# Antibody variants against a gamma-glutamylcyclotransferase family protein

The target was a gamma-glutamylcyclotransferase family protein from the Terrabacteria group, and its sequence here may represent a single domain. The modelled site spanned helices, strands and loops, with a mixture of nonpolar and charged side chains.

Target sequence: MERVFVYGTLKRGERNHALVAGRVQRVVPGYAEGFALYHLPAGGERPYAYPAMVRGEGRVYGEVLFLPGEALPLLDALEEEGEEYRRERILVHTEEGPMEAWAYLYLRDLGEALPLPKGVWPP

Starting antibody Fv: VH: QVQLVQSGAEVKKPGASVKVSCKASGYISSRDFINWVRQAPGQGLEWMGDILFKYGVAQYDKKFQGRVTMTRDTSISTAYMELSRLRSDDTAVYYCARSVMKPKAFTGMDVWGQGTTVTVSS VL: DIQMTQSPSFLSASVGDRVTITCRASQGILSNLAWYQQKPEKAPKRLIYAASTLQSGVPSRFSGSGSGTEFTLTISSLQPEDFATYYCQQVYSLSPTFGQGTKLEIK

This is the structural model for those sequences.
């Protein structure tokens, strides 16, 4: 059983949740400290907007998805792991207490990305 | 450039199974899916499922769940689709097609195999 | 499942005409739509993805537009080689469904 903290298009009700919805066993709201959130707008090679989380000052809100390990390759493919995002273990604070979860941290230059100081995507 | 070459035509009786192969030439990345799409005579396109090629993780349309299995052999760059308990309305051309997740999106199928005709008749 | 409805189902036009094919989704799919061309006895070929991004190598007379539930494929000046059946496909959900197709005949 793997835990994945999602803060963007993979959250319930967002466009990419369907990639793993049939495999999700639980969803627990939570937040991560020590991260900053940005909005990457649609345009150029980006067909739709999505967020970028990086280490920094702030708090990012999202959801912990509980998934079988076989779902990780699907998430890695969506996130272009090793190129656009890197999968790392982070601490997530939830109503059930702190827990370790995988999260996808943005690797590329933020450029014209819009800060989301409230730590909530979409803006 | 990736090319997909499929196995030859099949004739089957109702109740049998068919296994269609799809050999990829060229580079297949960790973000490449092989999709299976069928087309009955005179009809439109019907998506059956896909497989994340490198890792072998498959997903099936509900209509085919329980009758279809999608697998692959990375050593020969080949994907497979097996459909069991065939009925006459499974008569169709079966296509394999690649889709690539980029950037963070399913974008449809950019490379298609030539198709494999499967005829189910008694 | 998300239903994709194309209109018209059949279209006849002359070389040089501007042709528009529409595709309607039963619910919002953002811009997660692709267009395909299929010639008789051939595999489909992707023309457009992300509703409006032209596939490399596809002639510029093809264009796509729309978002949400309403989408169009436009051929600005019809050529003899454009006779084919055209399909839209939503790629928003787990089951990426196709429209029923639009057969384009050239007079």
């Amino acid at each position: 059983m793997e835990r994945v903290f999602v803060y963007g298009t993979l959250k319930r009700g967002e466009r990419n949740h369907a990639l793993v919805a049939g495999r999700v066993q639980r969803v627990v709201p939570g937040y991560a400290e020590g991260f900053a959130l940005y909005h990457l707008p649609a345009g150029g090679e980006r067909p739709y907007a999505y967020p970028a989380m990086v280490r920094g000052e702030g708090r990012v809100y999202g959801e912990v998805l509980f998934l079988p390990g076989e779902a990780l390759p699907l998430l890695d493919a969506l996130e272009e792991e090793g190129e656009e995002y890197r999968r790392e273990r982070i601490l997530v604070h939830t109503e059930e207490g702190p827990m370790e979860a995988w999260a996808y941290l943005y690797l590329r230059d933020l450029g014209e990305a819009l800060p989301l100081p409230k730590g909530v995507w979409p803006p | 450039q990736v090319q997909l070459v499929q196995s030859g035509a099949e004739v089957k009786k109702p109740g049998a199974s068919v296994k269609v192969s799809c050999k990829a030439s060229g580079y297949i990345s960790s973000r490449d899916f092989i999709n299976w799409v069928r087309q009955a005579p005179g009809q439109g396109l019907e998506w059956m499922g896909d497989i994340l090629f490198k890792y072998g993780v498959a997903q099936y349309d509900k209509k085919f769940q329980g009758r279809v299995t999608m697998t692959r052999d990375t050593s020969i760059s080949t994907a497979y689709m097996e459909l069991s308990r065939l009925r006459s309305d499974d008569t169709a051309v079966y296509y394999c097609a690649r889709s690539v997740m980029k950037p963070k999106a399913f974008t449809g199928m950019d490379v298609w195999g030539q198709g494999t005709t499967v005829t189910v008749s008694s | 499942d998300i239903q994709m409805t194309q209109s018209p189902s059949f279209l006849s036009a002359s070389v040089g005409d501007r042709v528009t094919i529409t595709c309607r989704a039963s619910q919002g799919i953002l811009s997660n739509l692709a267009w395909y061309q299929q010639k008789p006895e051939k595999a489909p070929k992707r023309l457009i993805y992300a509703a409006s991004t032209l596939q490399s190598g596809v002639p510029s007379r093809f264009s796509g537009s729309g978002s949400g539930t309403e989408f169009t494929l436009t051929i600005s000046s019809l050529q003899p080689e454009d006779f084919a059946t055209y399909y839209c496909q939503q790629v928003y959900s787990l089951s990426p469904t196709f429209g029923q197709g639009t057969k384009l005949e050239i007079k």

All structures and binding outcomes here were predicted computationally, not measured. Antibody residues carry the prefix HC (heavy chain) or LC (light chain) and are numbered sequentially along each chain; residues without either prefix belong to the target. Each design added one substitution to the current lead, the best variant up to that point, and was compared with it.

## The heavy-chain loops

The first design carried HC Q59Y, exchanging an amide in CDR-H2 for a larger aromatic ring. The starting Fv had no reliable placement on the target, so the glutamine had no assignable partners. The variant scored below the start. Its placement was also uncertain, leaving no structural explanation.

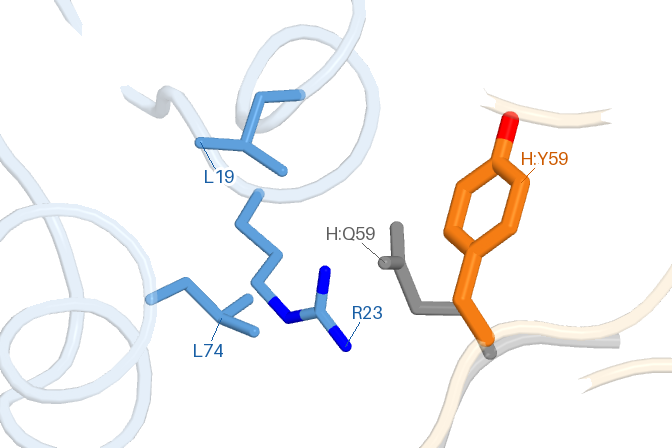
HC Q59Y, with the old side chain in gray, the new one in orange, and target L19, R23 and L74 in blue. The close-ups each come from a single predicted structure, whose polar contacts are dashed; only those that persist from model to model count as bonds in the text.

HC V57F enlarged a small, branched CDR-H2 side chain whose contacts were likewise unknown. The calculation disfavored it. With the complex still poorly defined, the loss could not be traced to any particular clash.

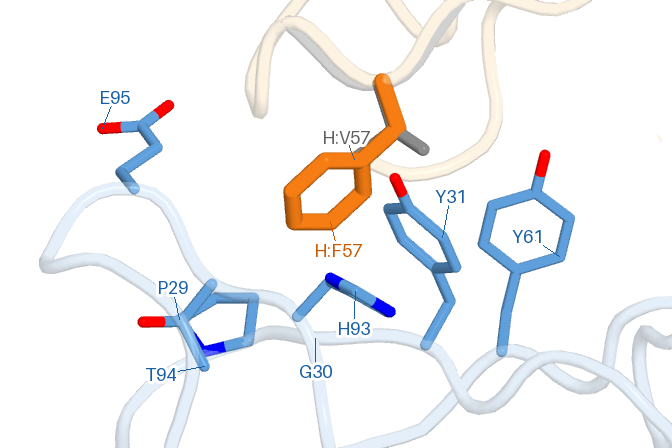
HC V57F, with the old binder laid onto the new pose and target residues including Y31, Y61 and H93.

In the same loop, HC Y55N replaced a tyrosine, also without defined partners, with a short polar amide. This design underperformed in silico and yielded no trustworthy contacts to interpret.

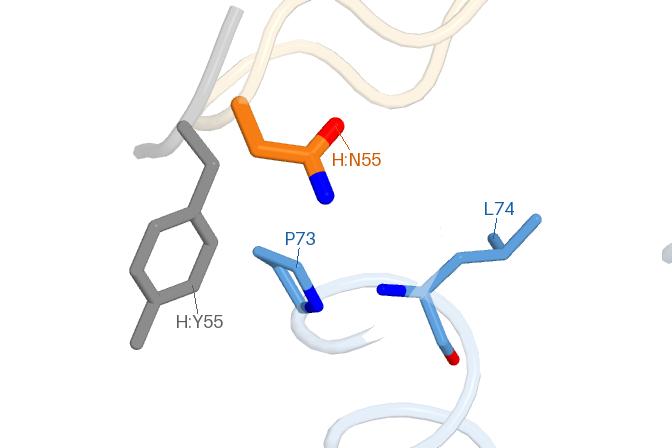
HC Y55N, shown with target P73 and L74.

HC K104I swapped a flexible, positively charged CDR-H3 side chain for a branched hydrocarbon. What the lysine touched in the starting Fv could not be established. The substitution was predicted to weaken binding. The orientation on the target stayed unresolved, and the starting Fv remained the current lead.

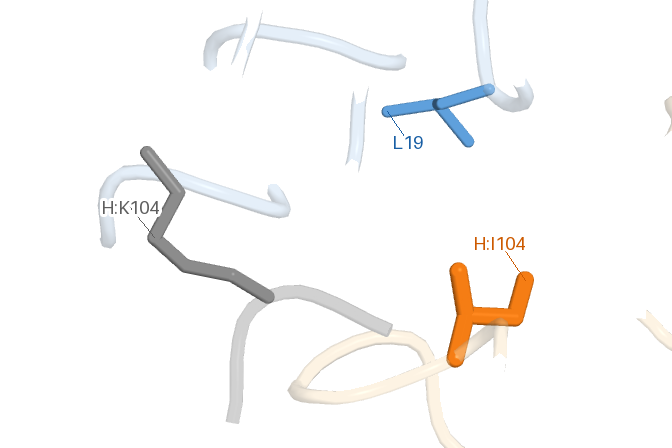
HC K104I and target L19, with the old binder superimposed on the new pose.

## CDR-L3, CDR-H3 and the surface around target R15 and L19

LC L94F put an aromatic ring in place of a CDR-L3 leucine that had no dependable contacts. It scored far above the start and became the current lead. The Fv now adopted a well-defined position, with LC F94 lying against target N16, A18 and L19. The broad ring probably covered this largely nonpolar patch more fully than leucine could, helping to anchor the antibody.

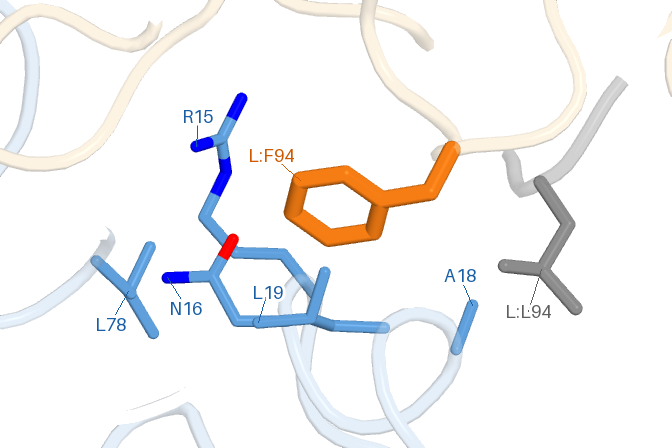
LC L94F, shown with target R15, N16, A18, L19 and L78.

HC M101Q changed a CDR-H3 methionine that rested against target L19, A77 and L78. The calculation strongly disfavored it, and the methionine was kept. The variant could no longer be placed reliably. Glutamine is similar in length, but burying its amide among nonpolar side chains would likely cost hydrogen bonds to water without replacing them.

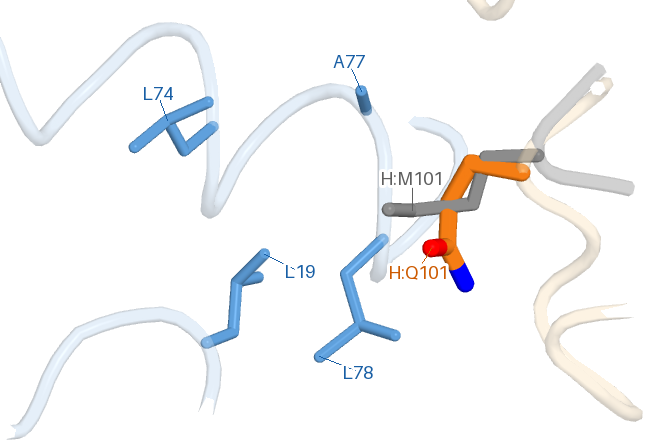
HC M101Q, shown with target L19, L74, A77 and L78.

LC Y92D introduced a negative charge in CDR-L3, where the tyrosine had packed against target R15. It was predicted to be harmful and was dropped. The aspartate did form a salt bridge with R15, but nearby LC F94 lost contact with target N16 and L19. The ion pair apparently did not repay the loss of aromatic packing along the loop.

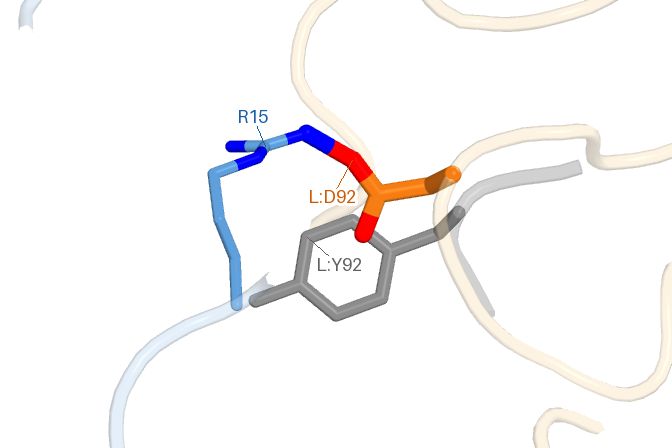
LC Y92D, shown with target R15.

## The middle of CDR-H3 and the target's glutamates

HC P103R replaced a CDR-H3 proline that only grazed target P47, E80 and E84. The design outperformed the current lead in silico by a wide margin and was carried forward, with LC L94F retained.

HC R103 packed against target E45 and P47, formed salt bridges with E45 and E84, and made a backbone hydrogen bond to E80. Its neighbor HC K104 also gained contact with target L78. A long, positive side chain plausibly suited this acidic surface well enough to offset the nearby like charges of target R46 and R108. Removing proline's backbone constraint may have contributed too.

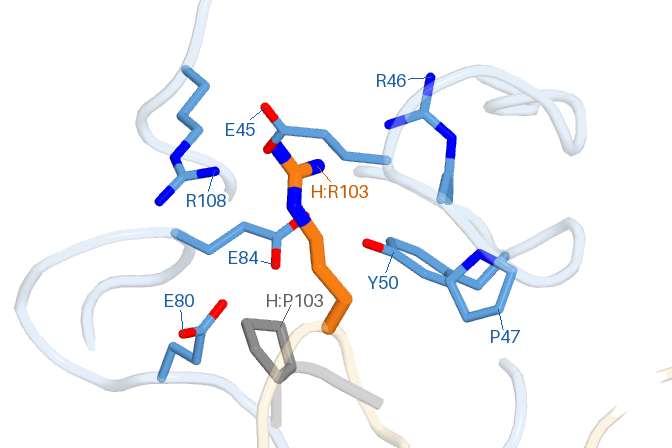
HC P103R, shown with target residues including E45, R46, P47, E80, E84 and R108.

HC K104I was then tried in this new background. Here the lysine lay against target Y48, Y50, L78 and Y85, with a salt bridge to E79 and a backbone hydrogen bond to Y48. The variant scored far below the current lead and was set aside.

Isoleucine touched target R46 and P47 instead. HC R103 left E45 for target Y50 and E79, while HC R31 lost its salt bridge to target E80. Lysine seemed to do a double job, laying its methylene groups against tyrosine rings and delivering a charge to E79. A short, neutral branch could not reproduce that combination.

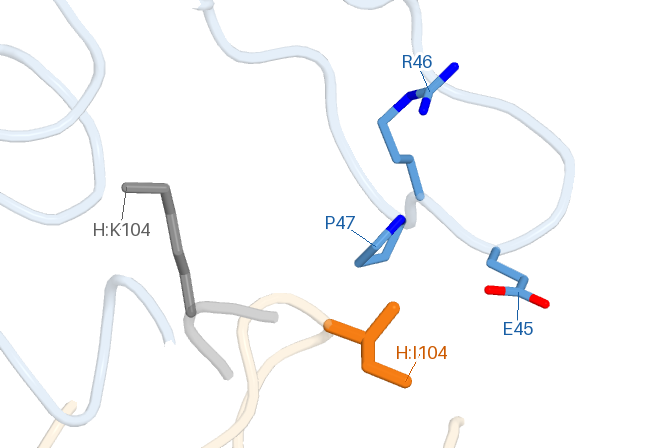
HC K104I, with the old binder overlaid on the new pose and target E45, R46 and P47 drawn.

## CDR-L3, CDR-H2 and the target's helices

LC F94V shrank the side chain that covered target N16, A18 and L19. The substitution was predicted to weaken binding, so phenylalanine stayed. Valine still met A18 and L19 but no longer reached N16. Together with the earlier leucine, this suggested that hydrophobicity alone was insufficient and that the ring's size and flat shape mattered.

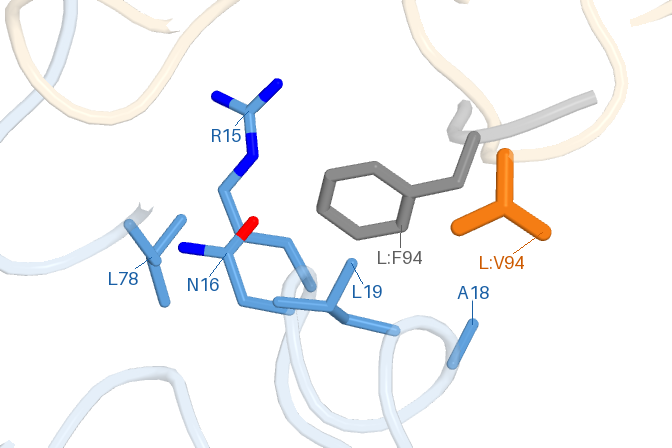
LC F94V, shown with target R15, N16, A18, L19 and L78.

HC L52P altered a CDR-H2 leucine seated on target P73, L74 and A77. It underperformed badly in silico and was not kept. Proline made only glancing contact with L74. Although HC Y55 picked up target A77, HC R31 lost its packing there, HC F33 lost L74, and HC R103 lost P47. Changes spread across the heavy-chain loops suggested that proline disturbed how they sat, besides removing leucine's nonpolar surface.

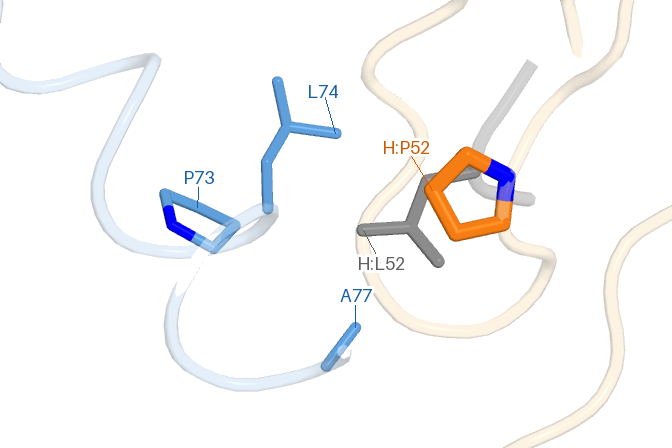
HC L52P, shown with target P73, L74 and A77.

## CDR-L1 and the target's loops

LC N32L replaced a CDR-L1 asparagine, which just brushed target R15, with a nonpolar residue of similar size. The calculation favored it, and it joined the current lead. LC L32 settled against target P47, while HC R103 gave up its own contact with that residue. LC Y92 also gained a backbone hydrogen bond to target R15. Leucine was probably a good match for the hydrocarbon ring of P47, though the neighboring adjustments may have shared in the benefit.

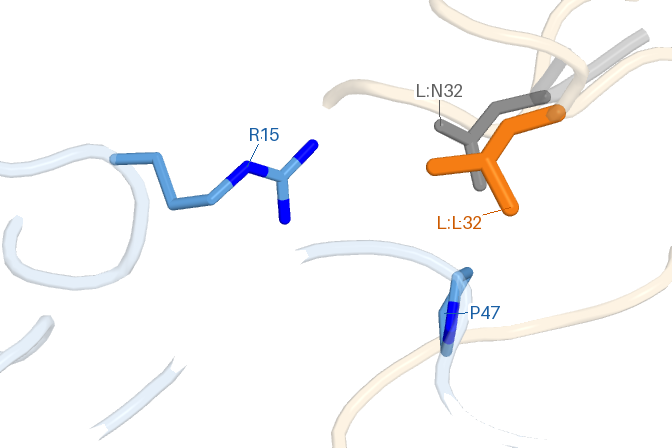
LC N32L, shown with target R15 and P47.

## The near side of CDR-H3

HC K102R kept the positive charge at a position where lysine had made only marginal contact with target E45 and E80. It was predicted to be harmless but brought no clear gain, so the current lead stood. Arginine formed salt bridges with both glutamates while also approaching target R108. That repulsion, along with the cost of stripping water from charged groups, may have cancelled the attraction.

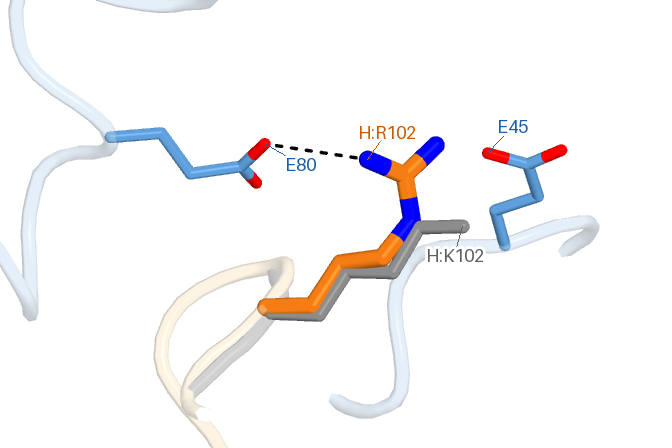
HC K102R, shown with target E45 and E80.

HC M101V shortened the methionine, which in the current lead touched target A77 and L78. This design scored below the lead and was not adopted. Valine retained both partners, but HC K104 lost its packing against target L78 and Y85. HC R31 traded its salt bridge with target E80 for a hydrogen bond to the E81 backbone and contact with E83. Branching close to the backbone may have shifted CDR-H3; taken with the glutamine result, this pointed to a need for both flexibility and nonpolar character.

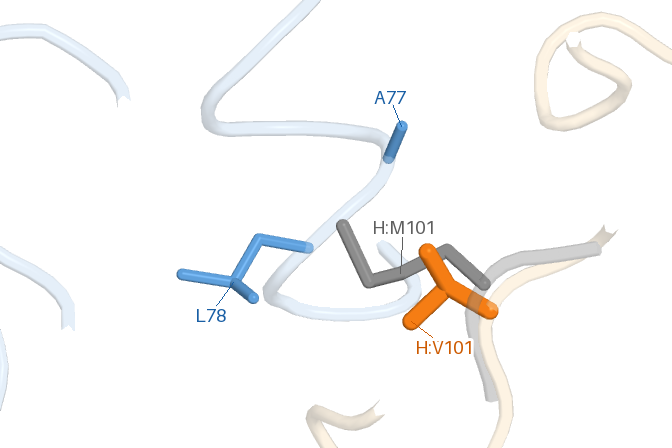
HC M101V, shown with target A77 and L78.

## The whole interface

The best design combined LC L94F, HC P103R and LC N32L. It scored far above the starting Fv, and its interface was predicted with confidence.

Final Fv: VH: QVQLVQSGAEVKKPGASVKVSCKASGYISSRDFINWVRQAPGQGLEWMGDILFKYGVAQYDKKFQGRVTMTRDTSISTAYMELSRLRSDDTAVYYCARSVMKRKAFTGMDVWGQGTTVTVSS VL: DIQMTQSPSFLSASVGDRVTITCRASQGILSLLAWYQQKPEKAPKRLIYAASTLQSGVPSRFSGSGSGTEFTLTISSLQPEDFATYYCQQVYSFSPTFGQGTKLEIK

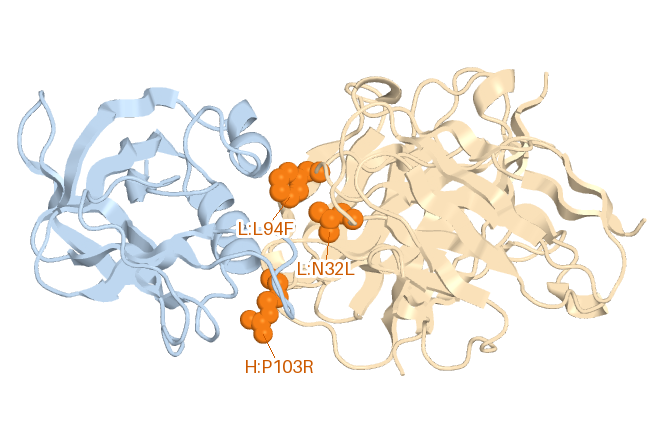
The final complex, with the target in pale blue, the binder in pale orange and the side chains that differ from the start as orange spheres.

The predictions favored a binder that covered the target's nonpolar helical surface and reached its glutamates with long, positive side chains. The preferred nonpolar residues were phenylalanine at LC 94 against target N16, A18 and L19, methionine at HC 101 against A77 and L78, and leucine at HC 52 against P73 and L74. On the target's loops, leucine at LC 32 suited P47 and tyrosine at LC 92 suited R15. The favored charges were arginine at HC 103, paired with target E45 and E84, and lysine at HC 104, reaching past the target's tyrosines to E79.

The calculations argued against smaller aliphatic residues at LC 94, a polar or short branched residue at HC 101, proline at HC 52 or HC 103, and isoleucine at HC 104. An added salt bridge was not sufficient in itself: it brought no predicted benefit at HC 102, and at LC 92 the calculation preferred to keep the aromatic packing.